Engineer: This site on a bacterial patatin family protein mixes exposed strand backbone, aromatic rings and charges of both signs. A binder has to replace the water around those polar groups while fitting the nonpolar surfaces between them. Ours is a 121-residue nanobody, numbered sequentially rather than by an antibody scheme.

The target is: MNKVGLVLEGGGMRGLYTGGVLDFFLDKGLLFQDIIGVSAGACNAVSYISRQRGRNFKVNTDYVGDKRYLSFEGMIKRGSIFGMDFLFEEIPDKLVPFDYETYYNSNMHLTIVVTNCETGEPEYLDGGHKSLVNRYLRASSSIPMFAPIVEIEGKKYLDGGTADSIPIQFSKERGNTKQIVVVTRNEGY

The starting binder is: QVQLQESGGGLVQAGGSLRLSCTYSGQDLSNVAIGWFRQAPGKERETVATISGYNGRTQYADAVKGRFTISRDNAKDTVYLEMNSLKPEDTAVYYCASGYGTWRPKSFTNWGQGTQVTVSS

Here is the predicted structure of the unmutated complex.
Amino acid sequence: MNKVGLVLEGGGMRGLYTGGVLDFFLDKGLLFQDIIGVSAGACNAVSYISRQRGRNFKVNTDYVGDKRYLSFEGMIKRGSIFGMDFLFEEIPDKLVPFDYETYYNSNMHLTIVVTNCETGEPEYLDGGHKSLVNRYLRASSSIPMFAPIVEIEGKKYLDGGTADSIPIQFSKERGNTKQIVVVTRNEGY
Amino acid sequence: QVQLQESGGGLVQAGGSLRLSCTYSGQDLSNVAIGWFRQAPGKERETVATISGYNGRTQYADAVKGRFTISRDNAKDTVYLEMNSLKPEDTAVYYCASGYGTWRPKSFTNWGQGTQVTVSS
Repeated sequence: MNKVGLVLEGGGMRGLYTGGVLDFFLDKGLLFQDIIGVSAGACNAVSYISRQRGRNFKVNTDYVGDKRYLSFEGMIKRGSIFGMDFLFEEIPDKLVPFDYETYYNSNMHLTIVVTNCETGEPEYLDGGHKSLVNRYLRASSSIPMFAPIVEIEGKKYLDGGTADSIPIQFSKERGNTKQIVVVTRNEGY
Repeated sequence: QVQLQESGGGLVQAGGSLRLSCTYSGQDLSNVAIGWFRQAPGKERETVATISGYNGRTQYADAVKGRFTISRDNAKDTVYLEMNSLKPEDTAVYYCASGYGTWRPKSFTNWGQGTQVTVSS
């Protein structure tokens, strides 16, 4: 049988597109078991894996205009235009609750792509780590000049899109014979 | 400090079987990814099999799929690699490693010293 890798490009504010595609997959019962996500793609993947249809839309839209989410004031106070604590702690734990139990009990596996700051090479983090998944998502989404570098176990990471924005080769290396790639495009689509 | 120790390597005839063990200490690794890797002389270290930390999902290199099985026994702090239908091409030093990453050797942080597996034709 063919093994299919689902590859999710990042895209910053274009994450609404990927969230919509993943909600469509849920509506059709298309549950891919091997998922590789970068930046916003990885963030969208966790709601798909937890089967929380519509969660990506709420996360990406309900707090637009909230200065905890995105603000120039935040750049001055936090060193980051994006409110990374708000995005990766307050939202999933309180405001738009994330179903951690369904996520971790799923047959579906997420690989979260980051860039190693010292080597410039991509690294592939295990999204199955119960206590660190949100920190991995944060690292994968830490866009240079807009969010701070994230340190995990002595290694410094930033957004995975710098090193491997569409990780097709990684998907092939895991034995996936076919790839479904969700890309984010600026061509008016 | 996390320490990993491989055992079970040796010389075996083609078609034979071996079971490698990786015993770990110094930290609870039940939620951390563990993998088996191998390196033949003059070649880069390559992934053989990985097991995800939390959900236990396994992945295998194409070259070993159907012949090798990775498993984890958290009560014994041990990860196994059952190797069946061994081929001369499987000859290598086998390493176990743990870390927060998956699949690629560079994504793993703690490494054992390795155990030699030699498959004679």

Analyst: Every structure and every effect on binding here is computed, not measured. The binder's CDR3 pairs with the backbone of target Y124 and D126, with CDR1 and CDR2 alongside. Each variant is compared with the parent, the best design so far.

Engineer: What does G53A do? That CDR2 glycine hydrogen-bonds through its backbone to target D126.

Analyst: Predicted affinity is higher, and this becomes the parent. Alanine keeps the bond and rests against target H129, while binder N31 and N55 gain bonds to the target backbone. The methyl probably fills a small space and steadies the loop.

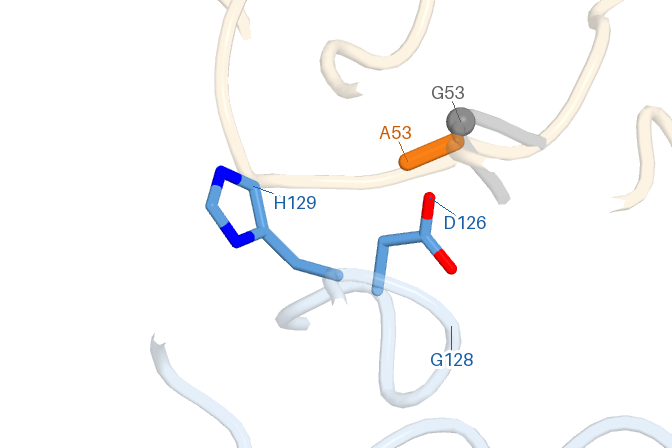
G53A beside target D126, G128 and H129, with the old side chain gray, the new one orange and target residues blue. Each close-up shows one of several predicted models, with close polar atoms joined by dashes; the description keeps to bonds found in a majority of the models.

Engineer: And N31F+S52E+Y54R? N31 in CDR1 bonds to target H129 and K130. In CDR2, S52 grazes target H109 and D126, and Y54 lies against target Y104 and K130.

Analyst: It is far less likely to bind, by the model. No reliable pose emerges, so contacts cannot explain why. Glutamate might repel target D126, but no mutation is isolated.

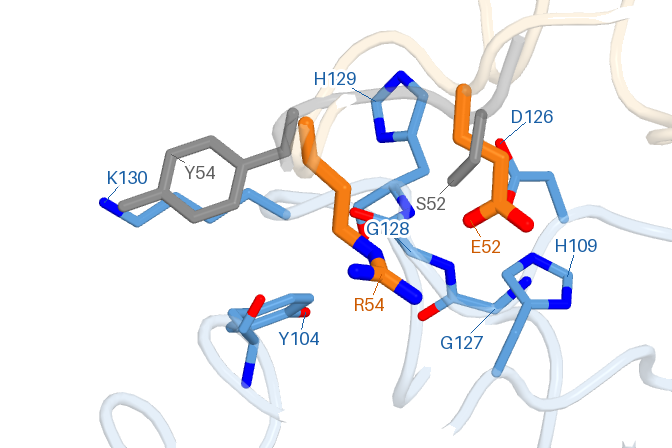
Y54R and S52E laid onto the parent's pose, near target Y104, H109, D126 and K130.

Engineer: What about A53S+R104E? A53 touches target D126 and H129. R104 in CDR3 lies against target Y124 and F170 and forms a salt bridge with E173.

Analyst: The pair is expected to hurt greatly, and the binder's placement is uncertain. Reversing the charge beside target E173 is a plausible cause, though the serine may contribute.

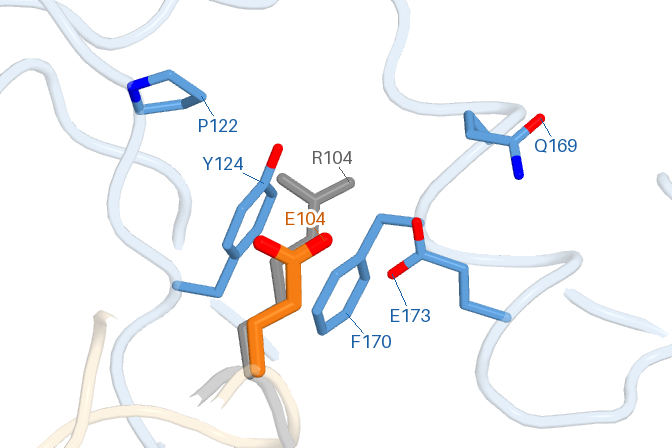
R104E laid onto the parent's pose, near target Y124, F170 and E173.

Engineer: How does Q59H+G101L+K106S fare? Q59 in CDR2 bonds to target K3 and R174. In CDR3, G101 skims target residues 124 to 126, and K106 pairs with target E121.

Analyst: It is far inferior by the score, again without a dependable pose. Leucine may crowd the strand, and serine cannot keep the salt bridge, but both explanations are conjecture.

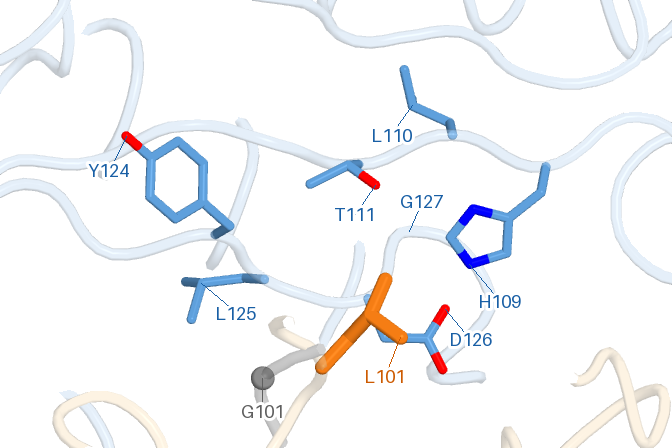
G101L beside target Y124, L125 and D126.

Engineer: What happens with A33P+A53G? A33 in CDR1 rests on target D126, and A53 meets both D126 and H129.

Analyst: Predicted affinity is much lower. Both positions still touch D126, but the H129 packing goes, and binder N31, R57 and S107 lose contacts. Removing the helpful methyl probably accounts for some of this.

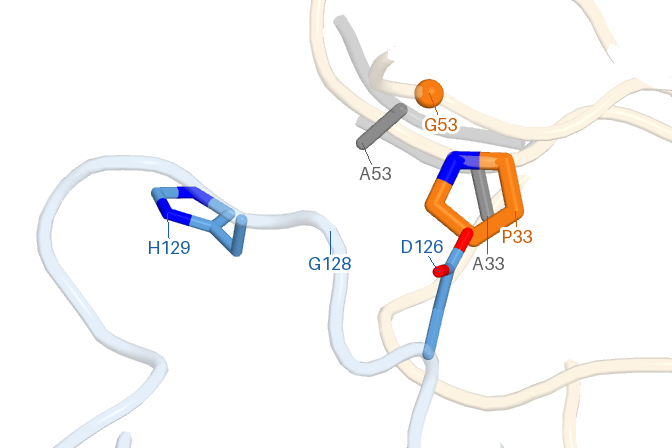
A53G and A33P near target D126, G128 and H129.

Engineer: And S52D alone, where serine only brushes target H109 and D126?

Analyst: It is computed to be unfavorable. Aspartate meets H109 and forms a salt bridge with target R174, but sits close to the negative D126. Binder N55, R57 and Q59 also lose contacts. Repulsion and those losses seem to outweigh the new bridge.

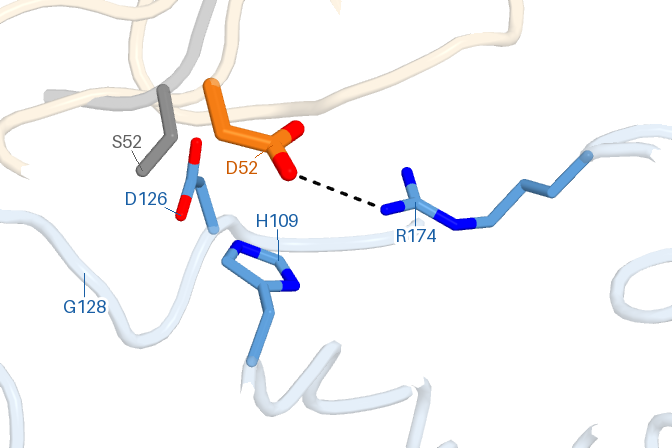
S52D among target H109, D126 and R174.

Engineer: What does A33P do by itself, replacing the alanine against target D126?

Analyst: It is inferior by the score. Proline keeps that contact, but binder N31 loses its bond to the backbone of target K130, perhaps because the ring constrains CDR1. The drop is smaller than with A53G included, which supports alanine at 53.

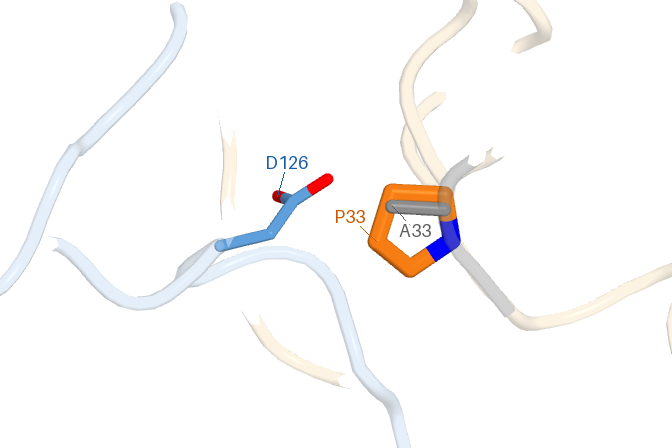
A33P beside target D126.

Engineer: Consider Y100P+R104P in CDR3. Y100 pairs with the backbone of target D126 and touches H129, L132 and E153. R104 engages target Y124, F170 and E173.

Analyst: This variant is much less likely to bind, by the model. P100 keeps a backbone bond but trades its packing partners for target L125, and P104 retains only F170. Losing the salt bridge and stiffening the loop could both matter.

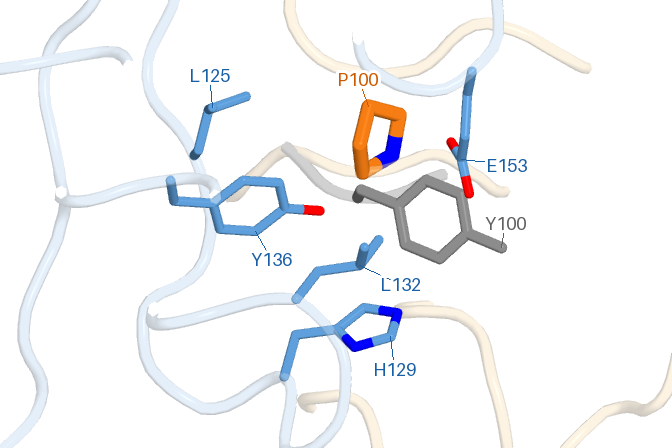
Y100P near target L125, H129, L132 and E153.

Engineer: What about Y54G+Y100L+T109D? Y54 contacts target Y104 and K130, Y100 sits as just described, and T109 in CDR3 hardly reaches target K155.

Analyst: It is superior by the score, and all three mutations carry forward. D109 forms a salt bridge with K155. L100 keeps the backbone pairing and lies against target I152 and E153, while G54 gives up the tyrosine's contacts. The charge pair may pay for that loss, but the contributions cannot be separated.

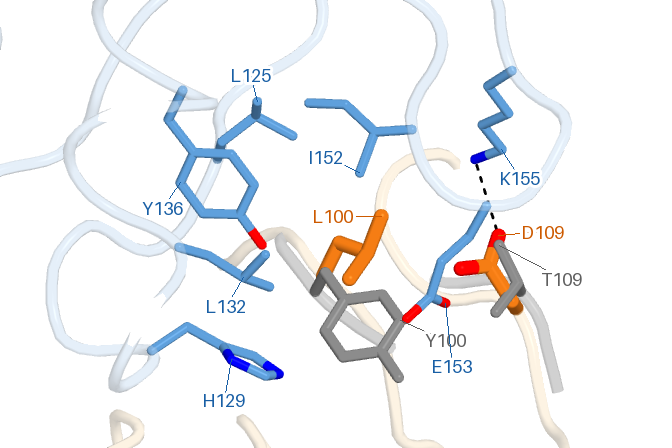
Y100L and T109D near target I152, E153 and K155.

Engineer: And R57E+L100M+S107D? R57 in CDR2 contacts target Q33 and H109, L100 meets target I152 and E153, and S107 in CDR3 grazes target Y124.

Analyst: Predicted affinity is about unchanged, so the parent stays. E57 pairs with target K3, and M100 reaches target Y136 and Y157. However, D107 sits near the like charge of target E123, and binder R104 loses its salt bridge. Gains and losses may cancel.

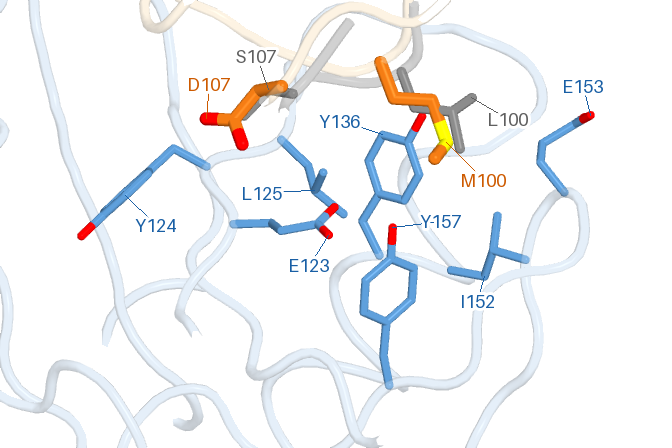
L100M and S107D near target E123, Y124, Y136 and Y157.

Engineer: How about N31D? The asparagine lies against target H129 and K130, hydrogen-bonding to both.

Analyst: It is about level by the score and is not kept. Aspartate adds bonds to target S131, but the cost of stripping water from a charge may offset them.

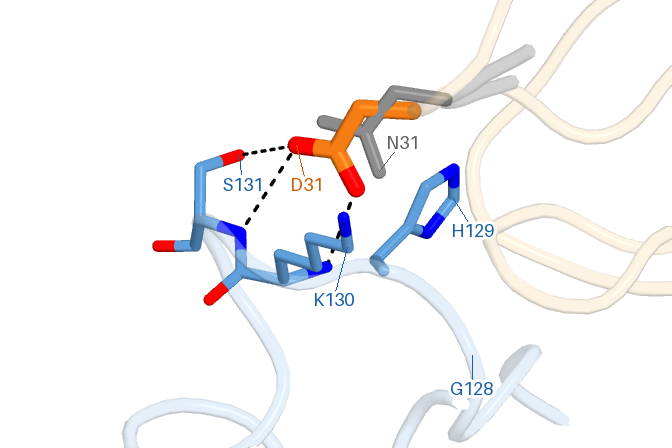
N31D beside target H129, K130 and S131.

Engineer: What comes of A33P+R57F? A33 still rests on target D126, while R57 bonds to target Q33 and touches H109.

Analyst: The pair is expected to help, and it gives the new parent. Proline stays on D126, and phenylalanine spreads across target Q33, D34 and H109. Binder N55, Q59 and W103 gain hydrogen bonds. Since A33P alone is unfavorable in an earlier parent, the ring is a tempting explanation, but the background differs and R57F is not isolated.

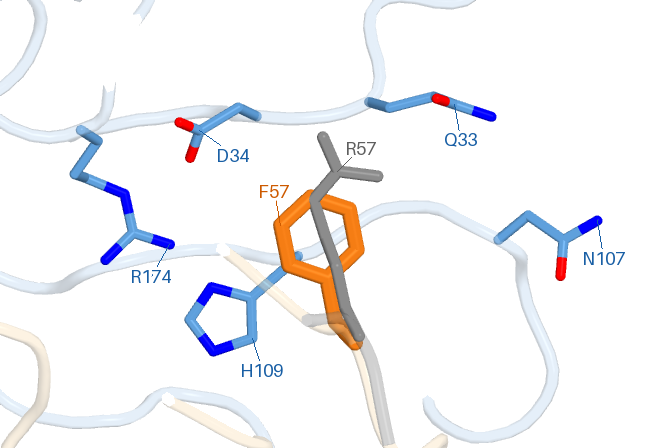
R57F beside target Q33, D34 and H109.

Engineer: And G101N+W103K in CDR3? G101 skims the target strand. W103 covers target F170, E173 and R174 and bonds to the E173 backbone.

Analyst: It is computed to be strongly unfavorable. Lysine keeps the E173 and R174 contacts but loses F170, and N101 presses on target Y124. Lost aromatic packing, crowding at the strand, or both could be responsible.

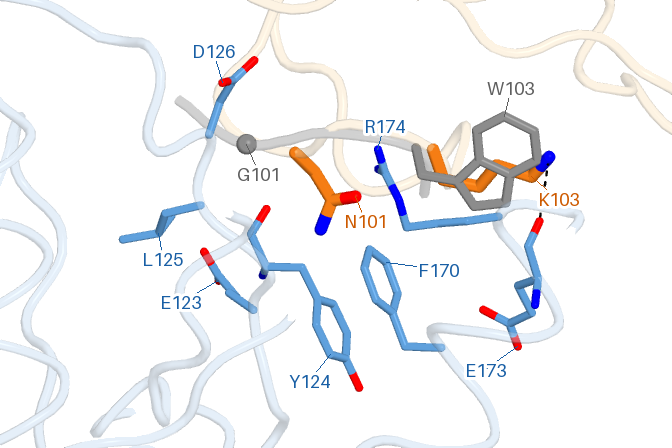
W103K and G101N near target Y124, F170, E173 and R174.

Engineer: What about N31D+S52I? N31 holds target H129 and K130, and S52 now rests on target H109.

Analyst: Predicted affinity is far lower. Isoleucine touches target H109 and D126, D31 keeps only its H129 packing, and binder A53 and N55 lose contacts. The branched side chain may push CDR2 out of place.

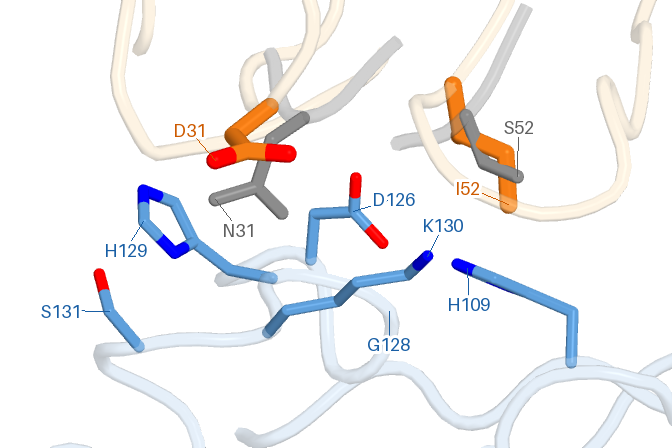
N31D and S52I near target H109, D126, H129 and K130.

Engineer: Then what does N31D do alone in this parent, starting from the same H129 and K130 contacts?

Analyst: It is about as likely to bind, by the model, and the parent stands. Aspartate keeps those contacts and again bonds to target S131. That points to S52I, alone or in combination, as the source of the preceding loss.

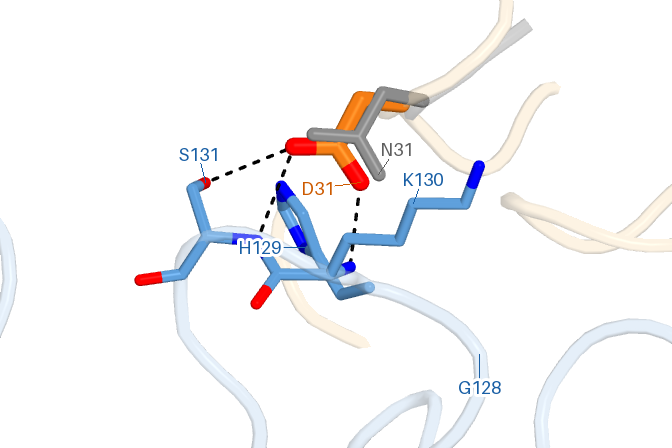
N31D with target G128, H129, K130 and S131.

Engineer: How does G54L+Q59W+G101Q compare? G54 grazes target G128, Q59 bonds to target K3 and D34, and G101 lightly meets the strand.

Analyst: It is expected to hurt badly. L54 reaches target Y104 and K130, and Q101 bonds to target E123 and Y124. But W59 trades its K3 and D34 bonds for one to target R174, and binder N31 loses much of its hold. The added bulk may shift the loops despite making new contacts.

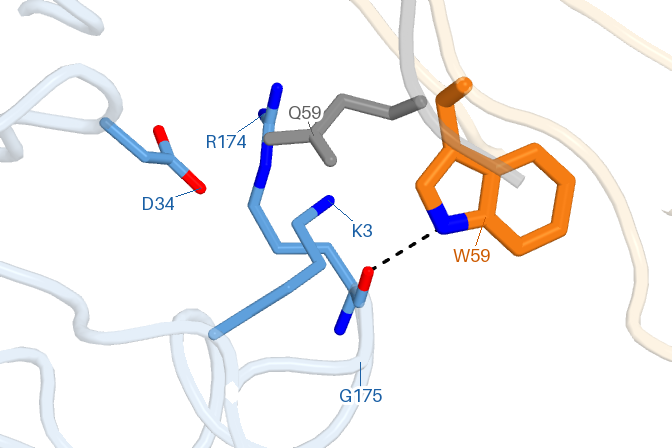
Q59W near target K3, D34 and R174.

Engineer: And S52G+F57Y+R104M? S52 touches target H109, F57 covers target Q33, D34 and H109, and R104 engages target Y124, F170 and E173.

Analyst: It is far inferior by the score. Methionine still lies against both rings but loses the Y124 hydrogen bond and the E173 salt bridge. G52 leaves H109, and Y57 gives up Q33 while bonding to target K3. Packing alone may be insufficient at 104, though the other mutations cloud that reading.

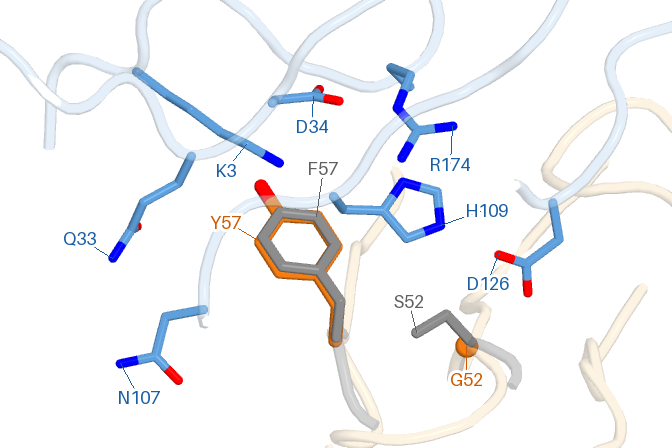
F57Y and S52G near target K3, Q33, D34, H109 and D126.

Engineer: Which design is best overall?

Analyst: The one carrying A33P+G53A+Y54G+R57F+Y100L+T109D, whose predicted affinity is far higher than the starting binder's, with a confidently modelled interface.

Its sequence is: QVQLQESGGGLVQAGGSLRLSCTYSGQDLSNVPIGWFRQAPGKERETVATISAGNGFTQYADAVKGRFTISRDNAKDTVYLEMNSLKPEDTAVYYCASGLGTWRPKSFDNWGQGTQVTVSS

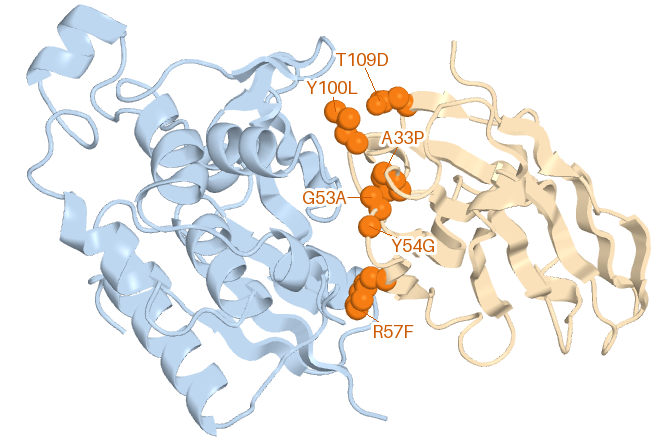
The final complex, with the target pale blue, the binder pale orange and side chains that differ from the start as orange spheres.

Engineer: So what does this target want from a binder?

Analyst: The predictions favor a CDR3 that pairs backbone to backbone, through binder L100 and T102, with target D126 and Y124. Around that pairing, they favor an aromatic at 103 against target F170, and arginine at 104, which offers both packing and a charge for target E173. Binder K106 and D109 meet opposite charges at target E121 and K155.

In CDR2 they favor small residues, serine at 52 and alanine at 53, the latter being the only gain traced to a single mutation. The best design also has a ring at 57 over target H109, and hydrogen-bonding amides at 31, 55 and 59, although aspartate serves about equally at 31.

They disfavor acid or bulk at 52, close to target D126. Variants that enlarge G101, or replace W103 or R104, all have much lower predicted affinity, but each carries other mutations, so those warnings are less certain. Proline at 33 is unfavorable alone and retained only in combination. Extra contacts are a poor guide when they bring like charges together or cost the neighboring loops theirs.